Engineer: The target is a PemK/MazF family toxin from a type II toxin-antitoxin system of Alphaproteobacteria: MAFDAVTTGSVIGYPYLWRREALAGETAGRKERPVAVAVRLVRPAGDQLILLAITTRQPSGGAGVEIPWPEKQRAGLDVDKRLWIIVSECNFDVVGLSFHLSPSAPLGRFSGSYMKVLREALAQAGGLSLSVSRLE

The starting design is a 79-residue minibinder: HLTKKQKIKLAFELTPEILAILRKKHIASGGKYTVNRKQLRKILEAGMKAKGMTDYTPAEIQEAFETLWELYEIFVPDQ

Predicted structure:
Amino acid sequence: MAFDAVTTGSVIGYPYLWRREALAGETAGRKERPVAVAVRLVRPAGDQLILLAITTRQPSGGAGVEIPWPEKQRAGLDVDKRLWIIVSECNFDVVGLSFHLSPSAPLGRFSGSYMKVLREALAQAGGLSLSVSRLE
Amino acid sequence: HLTKKQKIKLAFELTPEILAILRKKHIASGGKYTVNRKQLRKILEAGMKAKGMTDYTPAEIQEAFETLWELYEIFVPDQ
């Protein structure tokens, strides 16, 4: 299947579109940044992806989860920087229906135990309700 | 007439609205409030009707339902 290496928990380069940018009318991809694949759902019409931004800027409380050192290493991220996953918003995309996914291999993958922490933080922050669709 | 992309986008946008309601009820009940597939399917169909999403085939509704169900299982009762 297309992009078979991209699974739930993968970290990929992706032109994430911040919600503030989308609300300002922007639709073009931004420079690639690392994003977490919070969920990949297998579907006949193309697998559905929920994508979370990774940032060096510390978010306000509850809007992000700091990535621990071992998870940065597993994910292929810079272990020398403090990094957060933003859980107060997300991007929604579908494999094969947009041009934003890169053929490049994932940077790495978070552990299953960390993914549980991440998904709980996403649910608590309500980030699924503040999605930006990348289908256009 | 909605495009394939528009149908998927709208169905996905409805999903977090439903999940937020169900998660709130689940938490308020101390974990006792849950739904099964049949109940969730009825909730989805009612939500789609309320949003005027009447241009979906049965297959498209089933696909939207499977997304809602899988996300429900991930984000609601495991709390």

Where do they meet?

Analyst: Binder helices 1 and 3 cover a hydrophobic patch formed by the target's Val39, Leu41, Ile50, Phe92 and Leu128, with its charged Arg43 and Glu120 at the edges. All structures and binding outcomes here are computed estimates, not measurements.

Engineer: Each mutant is compared with the template, the best design so far. What about F12K with L71Q? Binder Phe12 rests on target Ile50 and Phe92, and Leu71 on target Val39, Leu41 and Ile50.

Analyst: Predicted binding is far weaker, and the model finds no reliable placement for the binder. Burying polar groups against this patch is probably costly, though the two effects can't be separated.

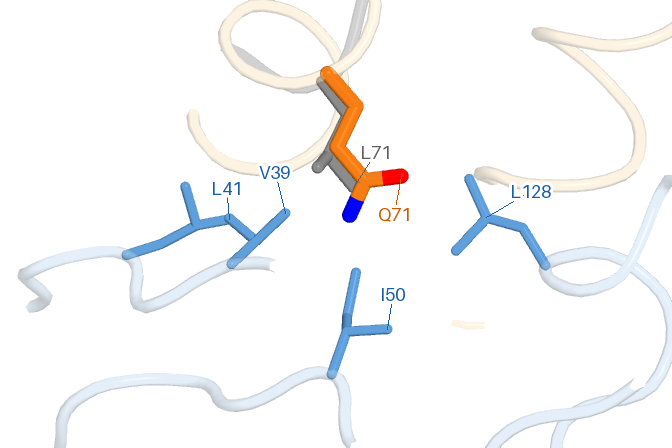
L71Q, overlaid on the template's pose, near target Val39, Leu41, Ile50 and Leu128, with the old side chain gray, the new orange and the target blue. Throughout, dashed lines are the polar contacts of just the one model drawn; the text follows the consensus of the predictions, so the two can differ.

Engineer: And A20E with E63I? Ala20 grazes target Ser129, while Glu63 lies against target Arg43 and hydrogen-bonds to the Ala45 backbone.

Analyst: The pair is predicted to weaken binding. Glu20 finds no lasting partner, Ile63 only brushes target Arg43 and Pro44, and binder Lys4 leaves Ala45. A looser hold on that loop may be responsible.

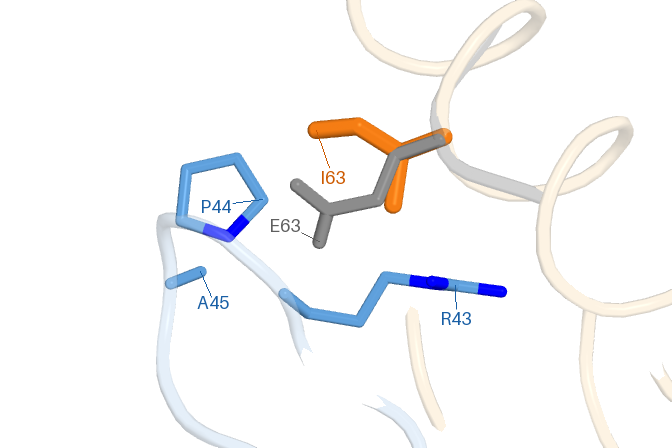
E63I beside target Arg43, Pro44 and Ala45.

Engineer: What does I74T do? Ile74 packs against target Val39.

Analyst: Predicted affinity is lower. Thr74 loses Val39 and only skims target Arg119, and binder Lys4 again leaves target Ala45. A smaller, polar residue probably covers the patch's edge less well.

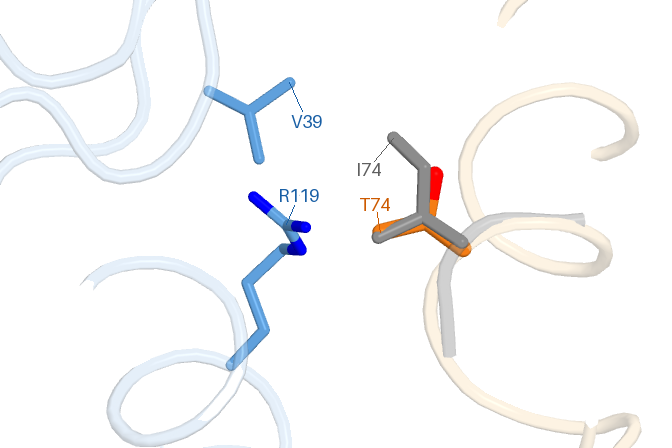
I74T with target Val39 and Arg119.

Engineer: How about P16V, where the proline sits against target Leu128 and Ser129?

Analyst: That is a predicted gain, so this mutant becomes the template. Val16 keeps Leu128, and binder Lys4 gains a hydrogen bond to the target's Ala45 backbone, though binder Arg23 loses its salt bridge to target Glu120. Valine may relax helix 1 by restoring a backbone NH while remaining compact and hydrophobic.

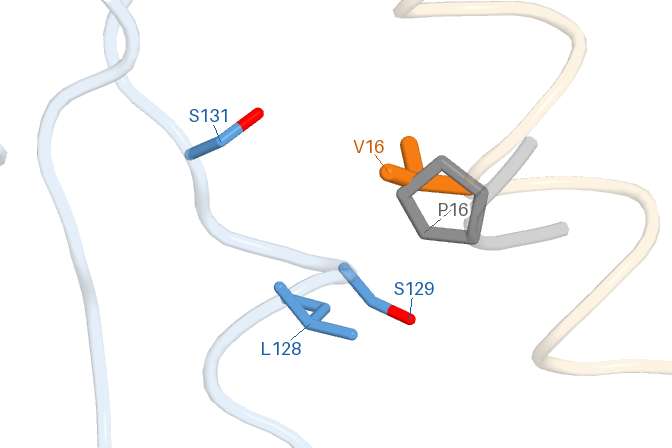
P16V near target Leu128, Ser129 and Ser131.

Engineer: Take E63R with E66S. Glu63 now touches target Pro44, and Glu66 makes a backbone hydrogen bond with target Arg43.

Analyst: The predicted loss is large. Ser66 keeps that bond, but Arg63 hardly reaches Arg43, and binder Lys4 loses its bond to target Ala45. Trading two negative charges for one positive beside a target arginine is plausibly unfavorable.

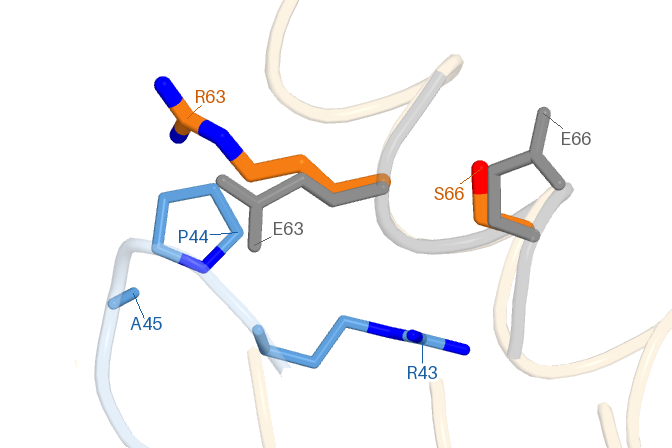
E63R and E66S by target Arg43, Pro44 and Ala45.

Engineer: And R23K? Arg23 leans on target Ala123 and hydrogen-bonds to its backbone.

Analyst: Predicted binding is about the same, and the template stays. Lys23 merely grazes Ala123, so the arginine's contacts seem to contribute little.

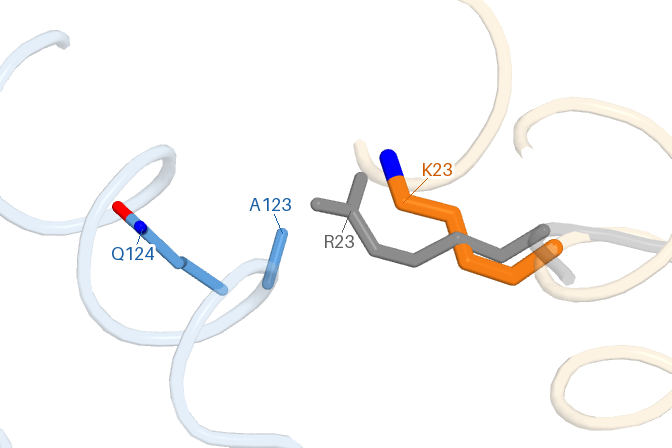
R23K near target Ala123 and Gln124.

Engineer: What about A59E? Ala59, in helix 3, has no regular contact with the target.

Analyst: Predicted affinity holds level. Glu59 also stays clear of the target. The salt bridge from binder Arg23 to target Glu120 returns, with no evident benefit.

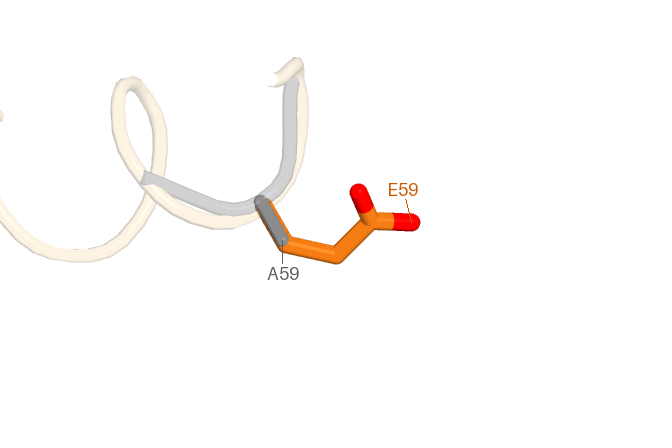
A59E, with no target residue near enough to show.

Engineer: Consider K9N with A20P. Lys9 lies against target Ser133, and Ala20 still grazes target Ser129.

Analyst: Together they are predicted to strengthen binding, and both join the template. Asn9 hydrogen-bonds to Ser133 and packs on target Leu135, while Pro20 only brushes Ser129. Binder Lys5 gains contact with Leu135, and Val16 adds packing and a backbone hydrogen bond with Ser129. Helix 1 seems to sit more snugly, but neither replacement can be credited alone.

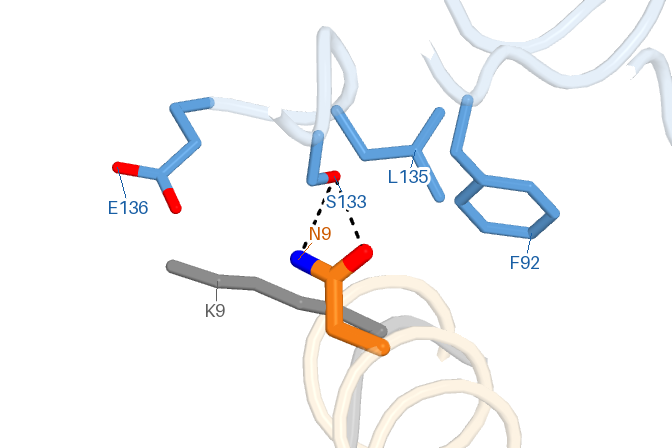
K9N among target Phe92, Ser133, Leu135 and Glu136.

Engineer: And I27K with D78N? Neither original residue touches the target consistently.

Analyst: Predicted binding is essentially unchanged. Lys27 just reaches target Gln124 and Asn78 finds no partner, so both are probably too peripheral to matter.

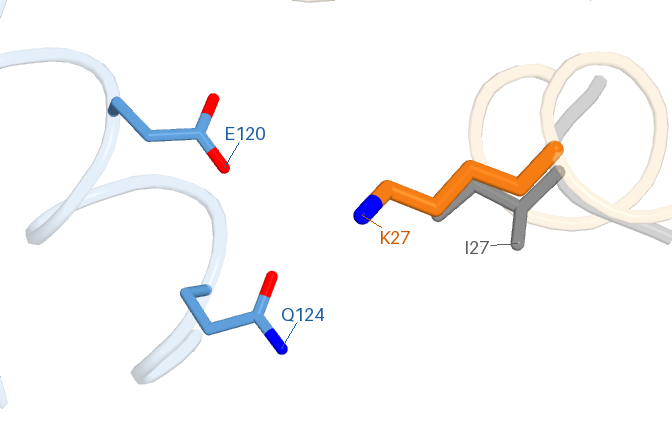
I27K near target Glu120 and Gln124.

Engineer: What about E66Q, at the backbone hydrogen bond with target Arg43?

Analyst: The model finds this mutant about as likely to bind. Gln66 keeps the bond and adds packing on Arg43, suggesting that the negative charge is dispensable.

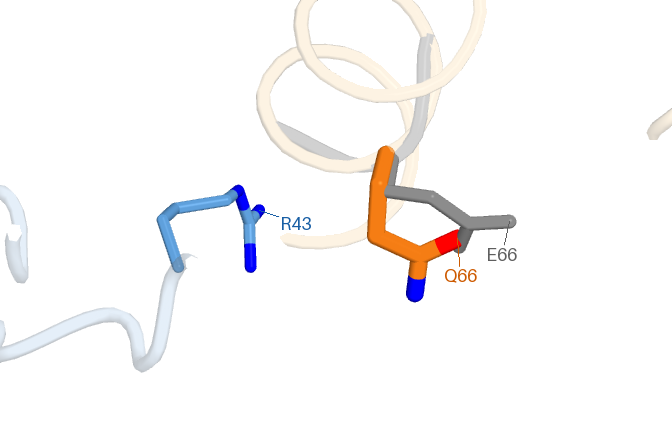
E66Q beside target Arg43.

Engineer: How does K5Y fare? Lys5 packs on target Leu97 and Leu135 and hydrogen-bonds to the Leu97 backbone.

Analyst: There is no clear predicted gain or loss. Tyr5 keeps those contacts and adds target Glu136. Binder Asn9 gains a bond to the Leu135 backbone, while binder Lys4 leaves target Ala45, so the changes may cancel.

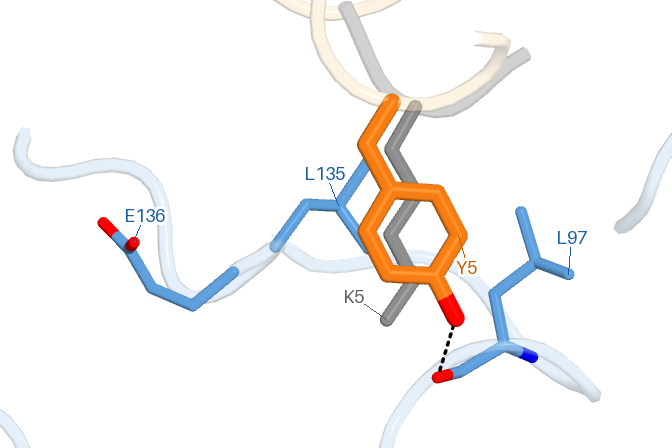
K5Y with target Leu97, Leu135 and Glu136.

Engineer: And E70H? Glu70 touches target Leu41 and forms a salt bridge with target Arg43.

Analyst: Predicted affinity is much the same. His70 gives up Leu41 but hydrogen-bonds to Arg43, so a neutral polar partner appears sufficient.

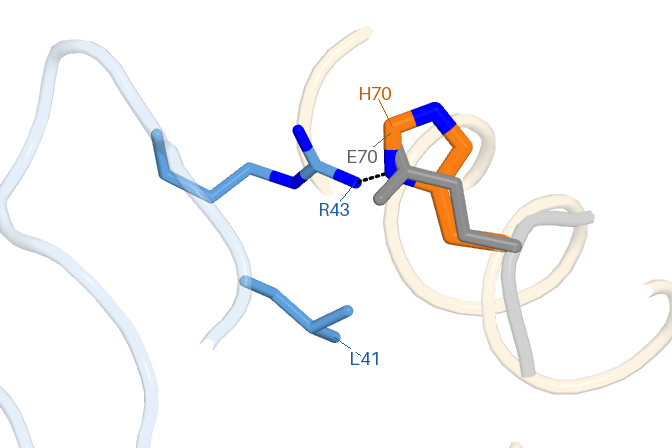
E70H near target Leu41 and Arg43.

Engineer: What about T67Y? Thr67 rests on target Leu41 and hydrogen-bonds to target Arg43 and Gln48.

Analyst: Predicted binding is weaker. Tyr67 packs on all three and still bonds to Gln48, but both it and binder Glu66 lose their hydrogen bonds with Arg43. New contacts, from binder Phe12 to target Ser131 and binder Glu63 to Arg43, apparently don't compensate. The bulky ring probably disturbs a fit that suits threonine.

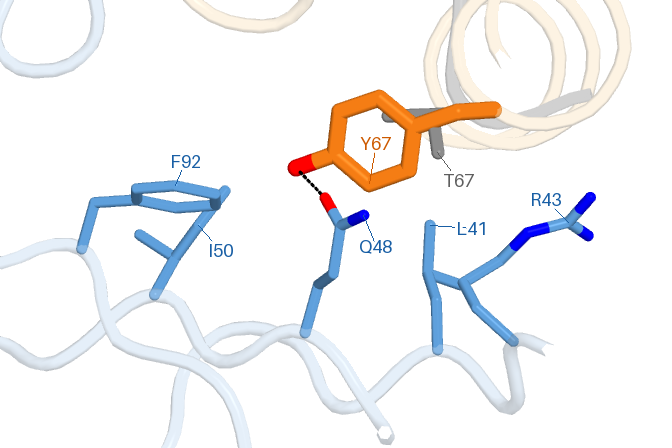
T67Y among target Leu41, Arg43, Gln48, Ile50 and Phe92.

Engineer: Take I74P with F75D. Ile74 now skims target Val39 and Arg119, while Phe75 packs on both, plus target Leu122 and Leu128.

Analyst: By the model, this mutant is less likely to bind. Neither new residue holds the target, and binder Leu71 loses target Val39 and Ile50, although binder Glu73 gains a salt bridge with Arg119. Proline may distort the end of helix 3, and aspartate is a poor match for a hydrophobic surface.

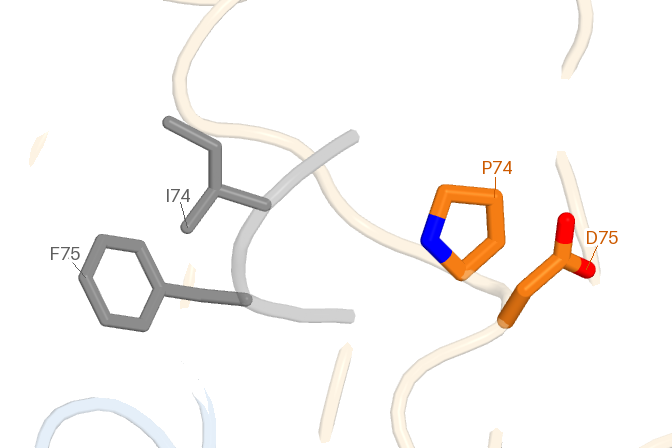
I74P and F75D, with the template overlaid on the mutant's pose and no target residue near enough to show.

Engineer: And E66K, reversing the charge of the residue whose backbone bonds to target Arg43?

Analyst: Predicted binding is comparable, and the bond persists. A main-chain contact would explain this tolerance. It also hints that E63R drove the earlier predicted loss with E66S, though no mutant isolates it.

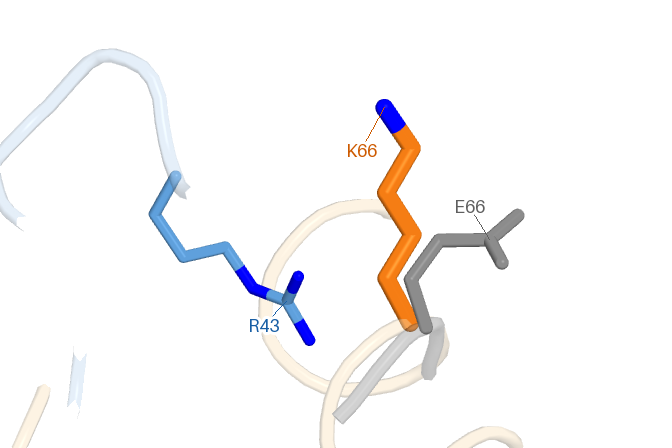
E66K beside target Arg43.

Engineer: What does V16F do? Val16 packs on target Leu128 and Ser129, with a backbone hydrogen bond to the latter.

Analyst: It is predicted to weaken binding. Phe16 keeps Leu128 and the bond and reaches target Ile50, but binder Leu71 loses Ile50. The ring seems to crowd out an existing contact.

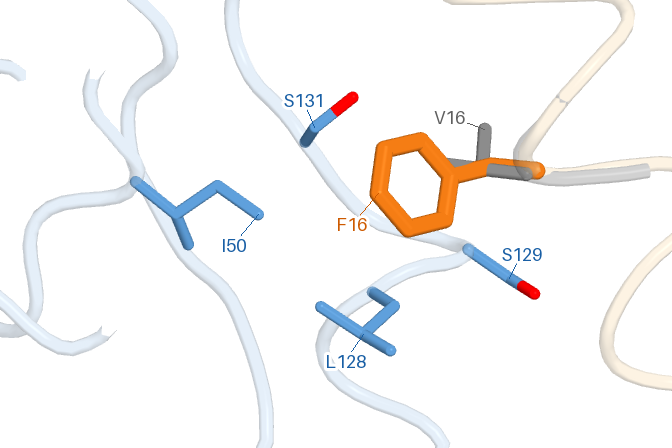
V16F near target Ile50, Leu128, Ser129 and Ser131.

Engineer: And L71M with F75Y? Leu71 covers target Val39, Leu41 and Ile50, and Phe75 covers target Val39, Arg119, Leu122 and Leu128.

Analyst: Predicted affinity is lower. Met71 touches Leu41 and Leu128, Tyr75 shifts to target Ala123 and Leu128, and binder Thr67 loses Leu41. Neither new residue holds Val39, suggesting that shape matters here as well as hydrophobicity.

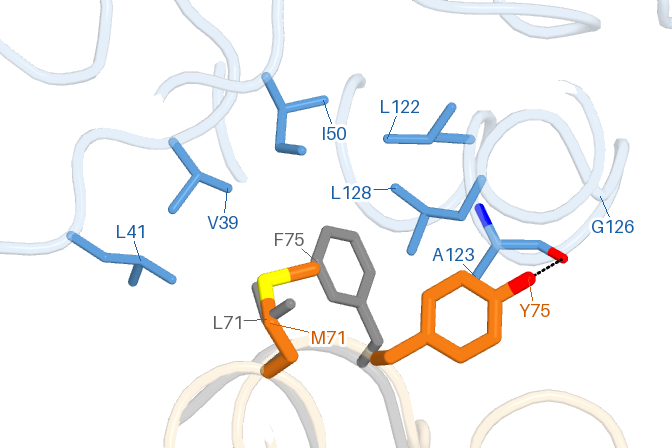
L71M and F75Y among target Val39, Leu41, Ile50, Leu122, Ala123, Gly126 and Leu128.

Engineer: Which design comes out best?

Analyst: The template carrying K9N, P16V and A20P has a confidently modelled interface and stronger predicted binding than the start: HLTKKQKINLAFELTVEILPILRKKHIASGGKYTVNRKQLRKILEAGMKAKGMTDYTPAEIQEAFETLWELYEIFVPDQ

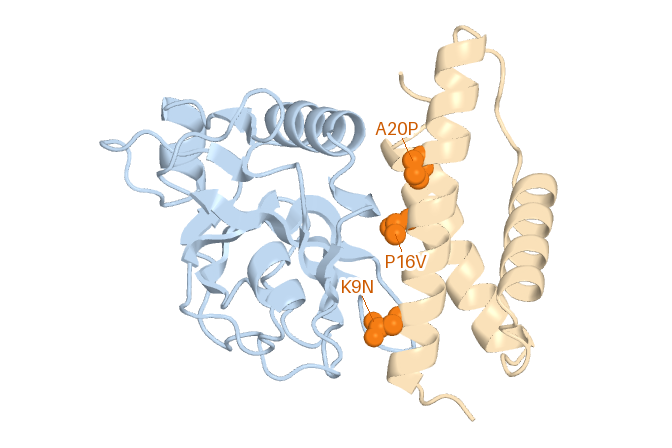
The final complex, with the target pale blue, the binder pale orange and side chains that differ from the start as orange spheres.

Engineer: So what does this target want from a binder?

Analyst: The predictions favor a closely fitted hydrophobic core, with binder Phe12, Leu71 and Phe75 on the target's patch and Ile74 at its edge. Position 16 does best with compact valine, and position 67 with a small hydrogen-bonding threonine facing target Arg43 and Gln48. Binder Asn9 and Pro20 are favored as a pair, and Glu63 seems worth keeping by the target's Arg43 loop. Binder positions 5, 23, 27, 59, 66, 70 and 78 tolerate the replacements tried, apart from unresolved Ser66. The model argues against polar or charged groups in the core, bulky rings at 16 or 67, and probably proline at 74 or arginine at 63.